# Design review of a minibinder against an Acidobacteriota HD domain-containing protein

The starting design was a 66-residue, three-helix minibinder that lay mainly along its third helix against the target, an HD domain-containing protein from Acidobacteriota.

Target sequence: MLSVLLELQRLKRLDRTGWVLRGLPPGAESVAAHSYGVALAAMLLADECTARGVELNVERVLRLALLHDLQETRTGDMPRTVADYYGREARKRAERAAFDDVMRGAGARARAWRRDW

Starting design: MDVEDIYEALVELDREADNGELTDSEAKKRMKEILDAFYDVPGGSDEDIMEFASIAWSILFKLLRE

Structure prediction before any mutation:
């Protein structure tokens, strides 16, 4: 657990690569800031959908959003275009391997977190 | 419109915004239309909500700059 929590601190220091490639200065949006923004947006959209009668698990929506880019502590932020050059399957394999490495110290709970990733 | 159509609309909006093909006003109008259509999609999943939010967040970041 401690090793996982320490690794997750890297998300605060990683810049979104897409903004760097557009020439924005460092710190425009960290991976952590992005992940927080996505989680907030997903919660608000899910709550609106639920109010309209859509059956959703908002807790699961939040878990998906918070975990979505966790593997970037190992891969760095990969822009959408990575799949264009390497292929979607190669990108997915790299993301799975990185996620599994980050979670290696988490024990039995890693399986539950992988299901929401 | 289904979930895949909405995803494709978001991706296309993202590309047009990157290429400078839209004014700020046009991009915001398109985003509102996509969002409204998203609420009307029957059977949206937890994953669909998260994926939509992820792409939309990046588009909104671009609009804030403009």
């Amino acid at each position: 657990m401690l090793s996982v929590l320490l690794e997750l601190q890297r998300l605060k220091r990683l810049d979104r690569t897409g903004w760097v490639l557009r020439g924005l200065p460092p710190g425009a949006e960290s991976v952590a800031a992005h992940s927080y923004g996505v989680a907030l947006a997903a919660m608000l959209l899910a709550d609106e959908c639920t109010a309209r009668g859509v059956e959703l698990n908002v807790e699961r929506v939040l878990r998906l959003a918070l975990l979505h880019d966790l593997q970037e502590t190992r891969t760095g932020d990969m822009p959408r275009t990575v799949a264009d050059y390497y292929g979607r399957e190669a990108r997915k394999r790299a993301e799975r391997a990185a996620f599994d490495d980050v979670m290696r110290g988490a024990g039995a709970r890693a399986r539950a977190w992988r299901r929401d990733w | 419109m289904d979930v895949e159509d909405i995803y494709e609309a978001l991706v296309e909006l993202d590309r047009e915004a990157d290429n400078g093909e839209l004014t700020d006003s046009e991009a915001k109008k398109r985003m509102k239309e996509i969002l409204d259509a998203f609420y009307d999609v029957p059977g949206g999943s937890d994953e669909d909500i998260m994926e939509f939010a992820s792409i939309a967040w990046s588009i909104l970041f671009k609009l804030l700059r403009e």

On that helix, the binder's Ile49, Met50, Phe52 and Ala53 covered a largely hydrophobic target surface that included Ala42, Leu45, Val61 and Leu64. Further along, its Trp57 lay over target Gly37 and Val38, and its Phe61 and Lys62 met target Trp19. Helix 1 reached the target's Arg22, and helix 2 the stretch from Leu45 to Arg52. All structures were computed, and every binding outcome is a prediction from a modeled interface, not a measurement.

Each mutant was made from the incumbent, the best design at that point, and compared with it.

1. D46P, early in helix 3, was predicted to leave binding about the same. The aspartate had hydrogen-bonded to the backbone of target Asn57 and formed a salt bridge with Arg60. Proline gave up both but rested against the target's Leu56, Arg60 and Val61. That packing, and proline's ease near the start of a helix, may have offset the losses. The starting design remained the incumbent.

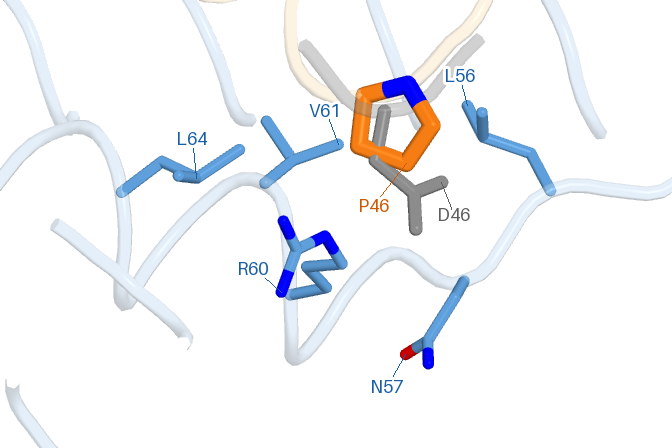
D46P beside target Leu56, Asn57, Arg60 and Val61, with the old side chain gray, the new one orange and target residues blue. These views use one predicted model apiece and draw its polar contacts as dashes; some don't hold up in repeat predictions, and the text doesn't count them.

2. L35A in helix 2 and F61I in helix 3 together were predicted to weaken binding, and were dropped. The binder's Phe61 had spanned target Trp19, Leu24, Ala28 and Glu29, whereas isoleucine reached only Trp19. Position 35 lost a glancing contact with target Leu45, while binder Phe52 and Trp57 parted from target Leu45 and His34, respectively. Losing the broad aromatic ring was a plausible cause, but neither mutation was tested alone.

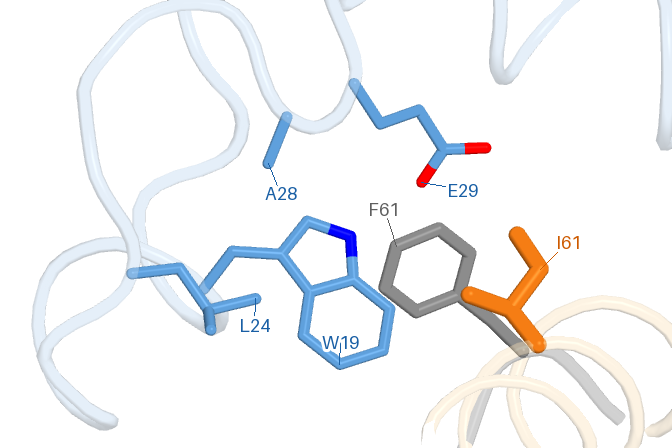
F61I with target Trp19, Leu24, Ala28 and Glu29.

3. A53Y, in the middle of helix 3, brought a large predicted loss and was discarded. Alanine's methyl group had fitted against target Ala41 and Ala42; with tyrosine, the binder could not be placed reliably. The helices probably approached too closely there to admit a ring.

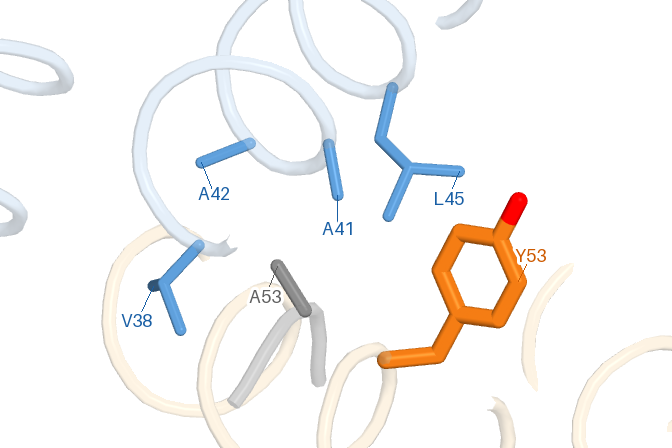
A53Y with target Val38, Ala41, Ala42 and Leu45.

4. I55D made no appreciable difference to predicted binding and was not kept. Although on helix 3, neither side chain held a lasting contact with the target, which probably explained why a charge was tolerated.

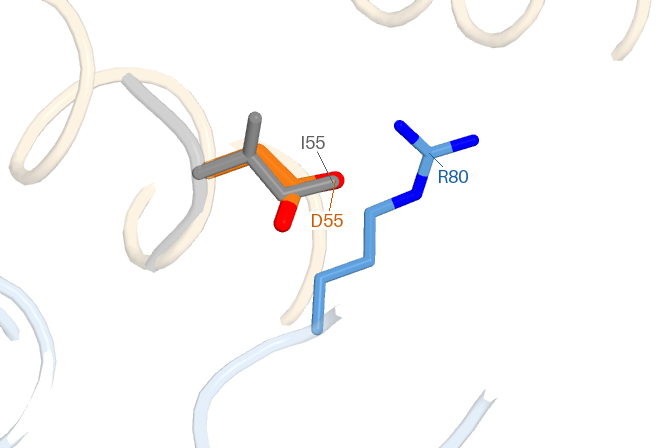
I55D with target Arg80.

5. R65W, in the binder's tail, left predicted binding essentially unchanged. Arginine had leaned on target Leu24, and tryptophan extended over Pro25 and Ala28 too. Covering more of this loop evidently added little, and the incumbent stood.

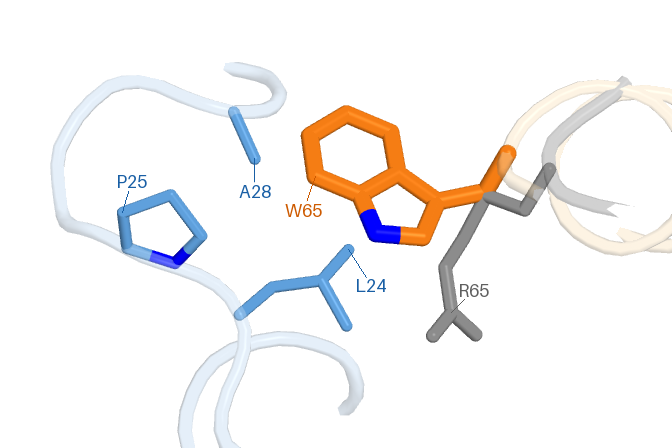
R65W with target Leu24, Pro25 and Ala28.

6. Y39L, in helix 2, was predicted to improve binding. Tyrosine had lain across target Leu45, Glu48, Cys49 and Arg52. Leucine touched only Glu48 and Arg52, but its backbone gained a hydrogen bond to Arg52. The smaller side chain may have let the helix settle into a better position. This mutant became the incumbent.

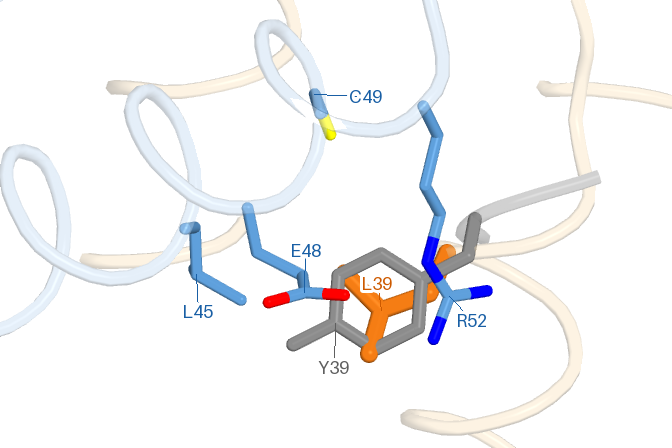
Y39L with target Leu45, Glu48, Cys49 and Arg52.

7. I55Q produced neither a predicted gain nor a loss and was set aside. In this incumbent, the binder's Ile55 just grazed target Arg80, and glutamine made no persistent contact. As with aspartate, the position appeared to contribute little.

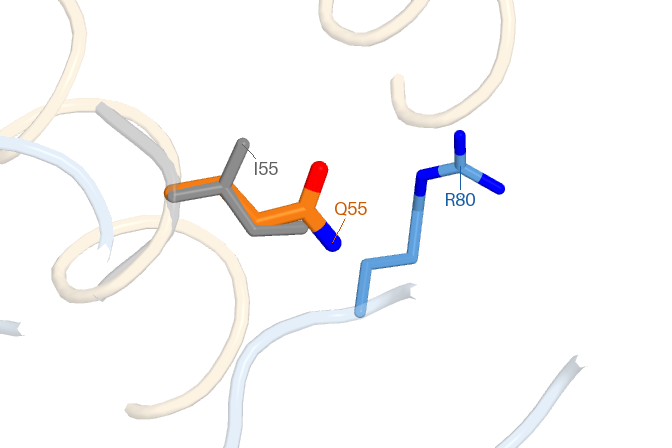
I55Q with target Arg80.

8. D40A in helix 2, paired with M50H in helix 3, was predicted to be neutral. Alanine removed a salt bridge to target Arg52, while histidine kept methionine's contacts with target Leu64, Ala65 and His68. Packing also lapsed between binder Glu47 and target Leu64, and between binder Ser54 and target Val38. The contacts did not explain why these losses cost so little. Neither mutation was retained.

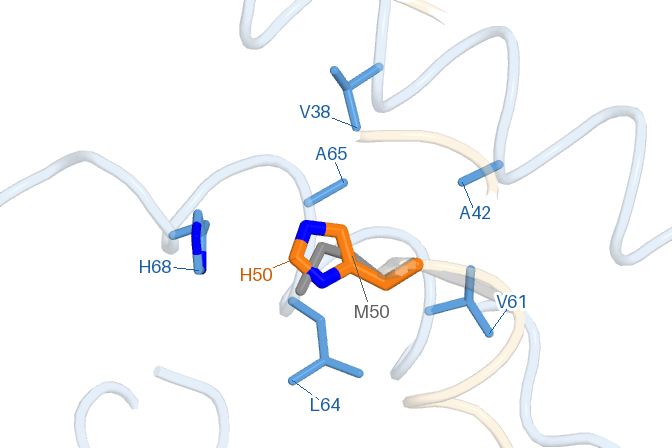
M50H with target Val38, Leu64, Ala65 and His68.

9. With A17R, in helix 1, predicted binding held level. Alanine had only brushed target Arg22, and the new arginine found no stable partner, suggesting a position on the fringe of the interface. Alanine stayed.

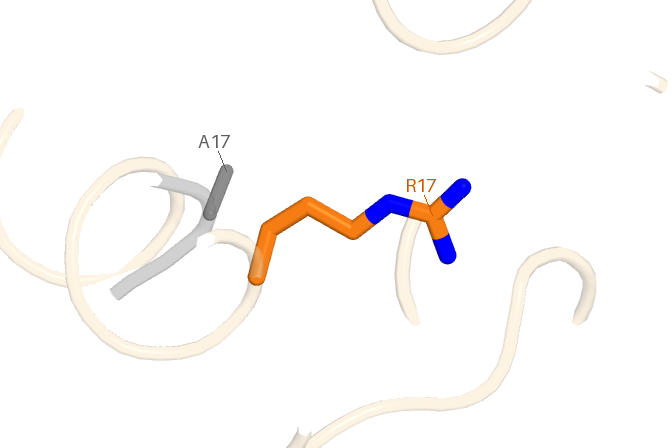
A17R, with no target residue near enough to be drawn.

10. K62Y, late in helix 3, was predicted to strengthen binding. Lysine had contacted target Trp19 and Arg22, placing its positive charge near the arginine's. Tyrosine kept both contacts without the charge, and binder Asp14 gained a salt bridge to Arg22. Relief of repulsion was a likely reason, perhaps helped by a ring suited to both neighbors. K62Y joined Y39L in the incumbent.

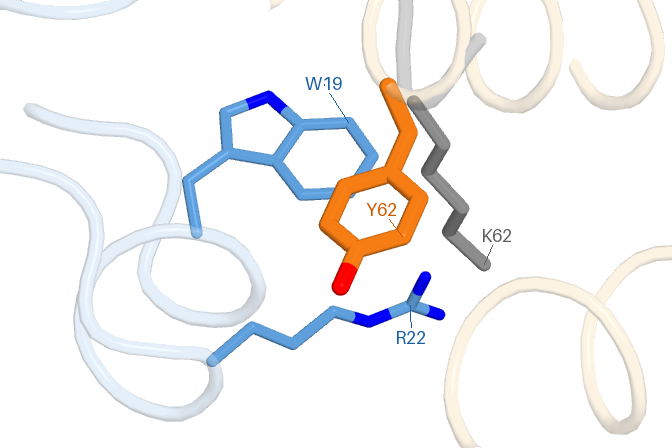
K62Y with target Trp19 and Arg22.

11. S54D, in helix 3, had no clear effect on predicted binding and was not adopted. Aspartate kept serine's contact with target Val38 and added hydrogen bonds to His34 and His68. The cost of stripping water from a carboxylate may have cancelled their benefit.

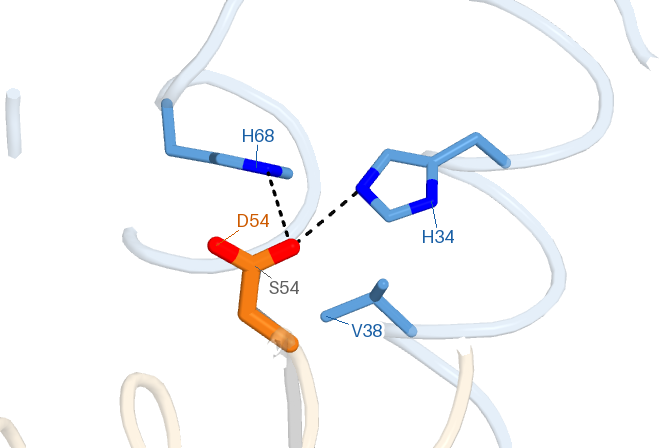
S54D with target His34, Val38 and His68.

12. D46P, now alongside Y39L and K62Y, again left predicted binding about where it was. The polar links to target Asn57 and Arg60 gave way to packing against Leu56, Arg60 and Val61, apparently an even exchange. The binder kept Asp46.

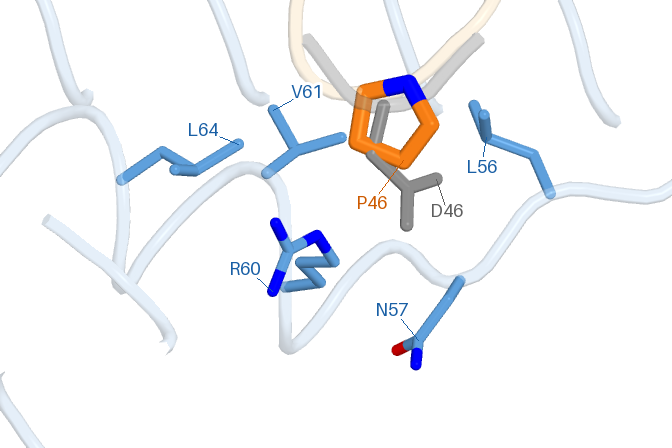
D46P with target Leu56, Asn57, Arg60 and Val61.

13. D18E in helix 1 and G44V in the loop before helix 3 yielded a predicted gain, and both entered the incumbent. Glutamate preserved the packing and salt bridge with target Arg22. Glycine had skimmed target Val54, Glu55 and Leu56, and valine touched Cys49, Val54 and Leu56 just as lightly. Binder Ile49 gained contact with target Leu45. A longer reach to the arginine or a better-seated helix 3 might have helped, but the two mutations' effects could not be separated.

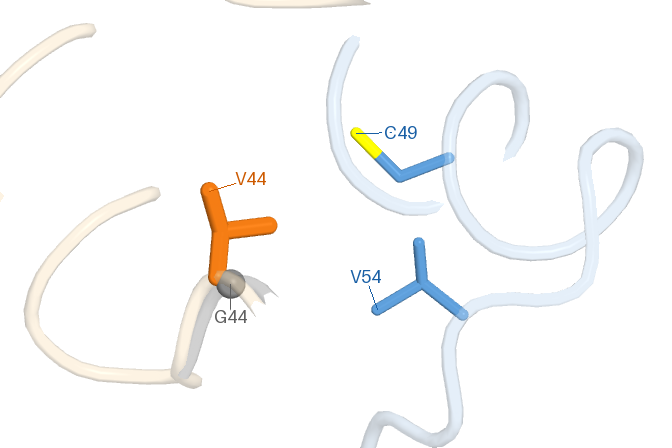
G44V with target Cys49 and Val54.

14. A53I was predicted to impair binding and was rejected. Isoleucine reached beyond target Ala41 and Ala42 to Val38 and Leu45, and other binder residues also gained contacts with the latter two. However, binder Leu39 lost its backbone hydrogen bond to target Arg52, and binder Glu47 and Ile49 came away from target Leu64 and Cys49, respectively. Taken with A53Y, this suggested that bulk here displaced the binder, even when it added local contacts.

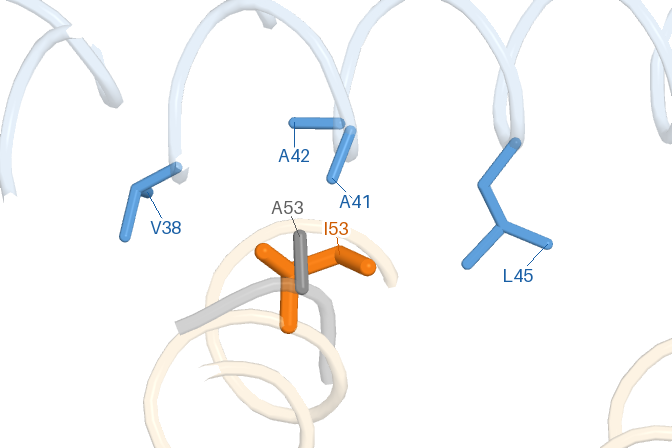
A53I with target Val38, Ala41, Ala42 and Leu45.

15. S54D, repeated on the newer incumbent, was once more predicted to be neutral. The hydrogen bonds to target His34 and His68 reappeared, this time without the Val38 contact. Desolvation may again have offset them, and serine remained.

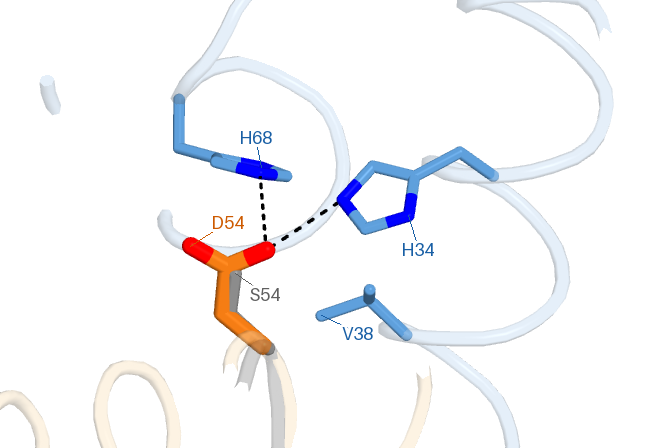
S54D with target His34, Val38 and His68.

16. M50F and W57Y, both in helix 3, together left predicted binding much as before. Phenylalanine retained contact with target Leu64, Ala65 and His68 and added Val38. Tyrosine preserved tryptophan's hydrogen bond to target Glu29 and its contacts with Gly37 and Val38, but not His34. Binder Glu47 also lost touch with target Leu64. The replacements may have been equivalent or may have offset each other; neither was carried forward.

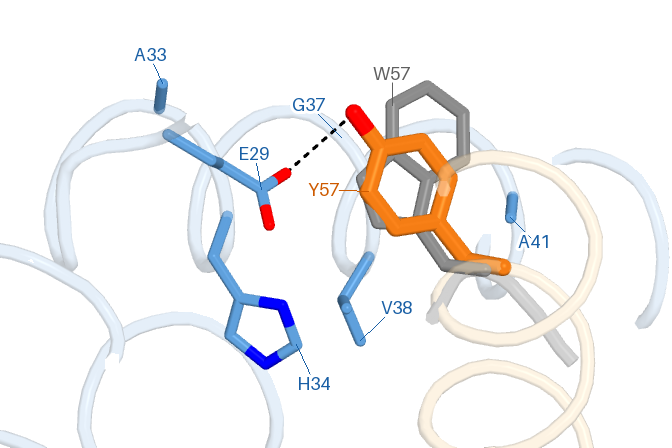
W57Y with target Glu29, His34, Gly37 and Val38.

The best design was mutant 13, carrying D18E, Y39L, G44V and K62Y. It had a confidently modeled interface and a large predicted gain over the start.

Final design: MDVEDIYEALVELDREAENGELTDSEAKKRMKEILDAFLDVPGVSDEDIMEFASIAWSILFYLLRE

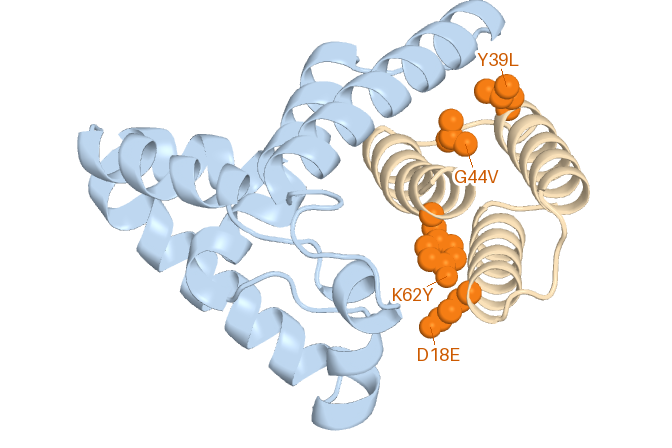
The final complex, with the target pale blue, the binder pale orange and the side chains that differ from the start as orange spheres.

Against this target, the predictions favored a closely seated helix with hydrophobic side chains at binder positions 49 and 50 and a small alanine at 53, opposite target Ala41 and Ala42. The best model also had an aromatic hydrogen-bond donor at 57 for target Glu29, and uncharged rings at 61 and 62 around target Trp19. Beside this core, the predictions favored leucine over tyrosine at binder position 39, and Glu18 with Val44 as a pair. Acidic binder residues met the target's arginines: 14 and 18 at Arg22, 40 at Arg52, and 46 and 47 at Arg60, although the bridges from 40 and 46 appeared replaceable.

The predictions argued against bulk at binder position 53, a positive charge at 62, and trimming Leu35 and Phe61 together. The changes tried at 17 and 55, and the extra contacts from 54 and 65, offered no predicted advantage.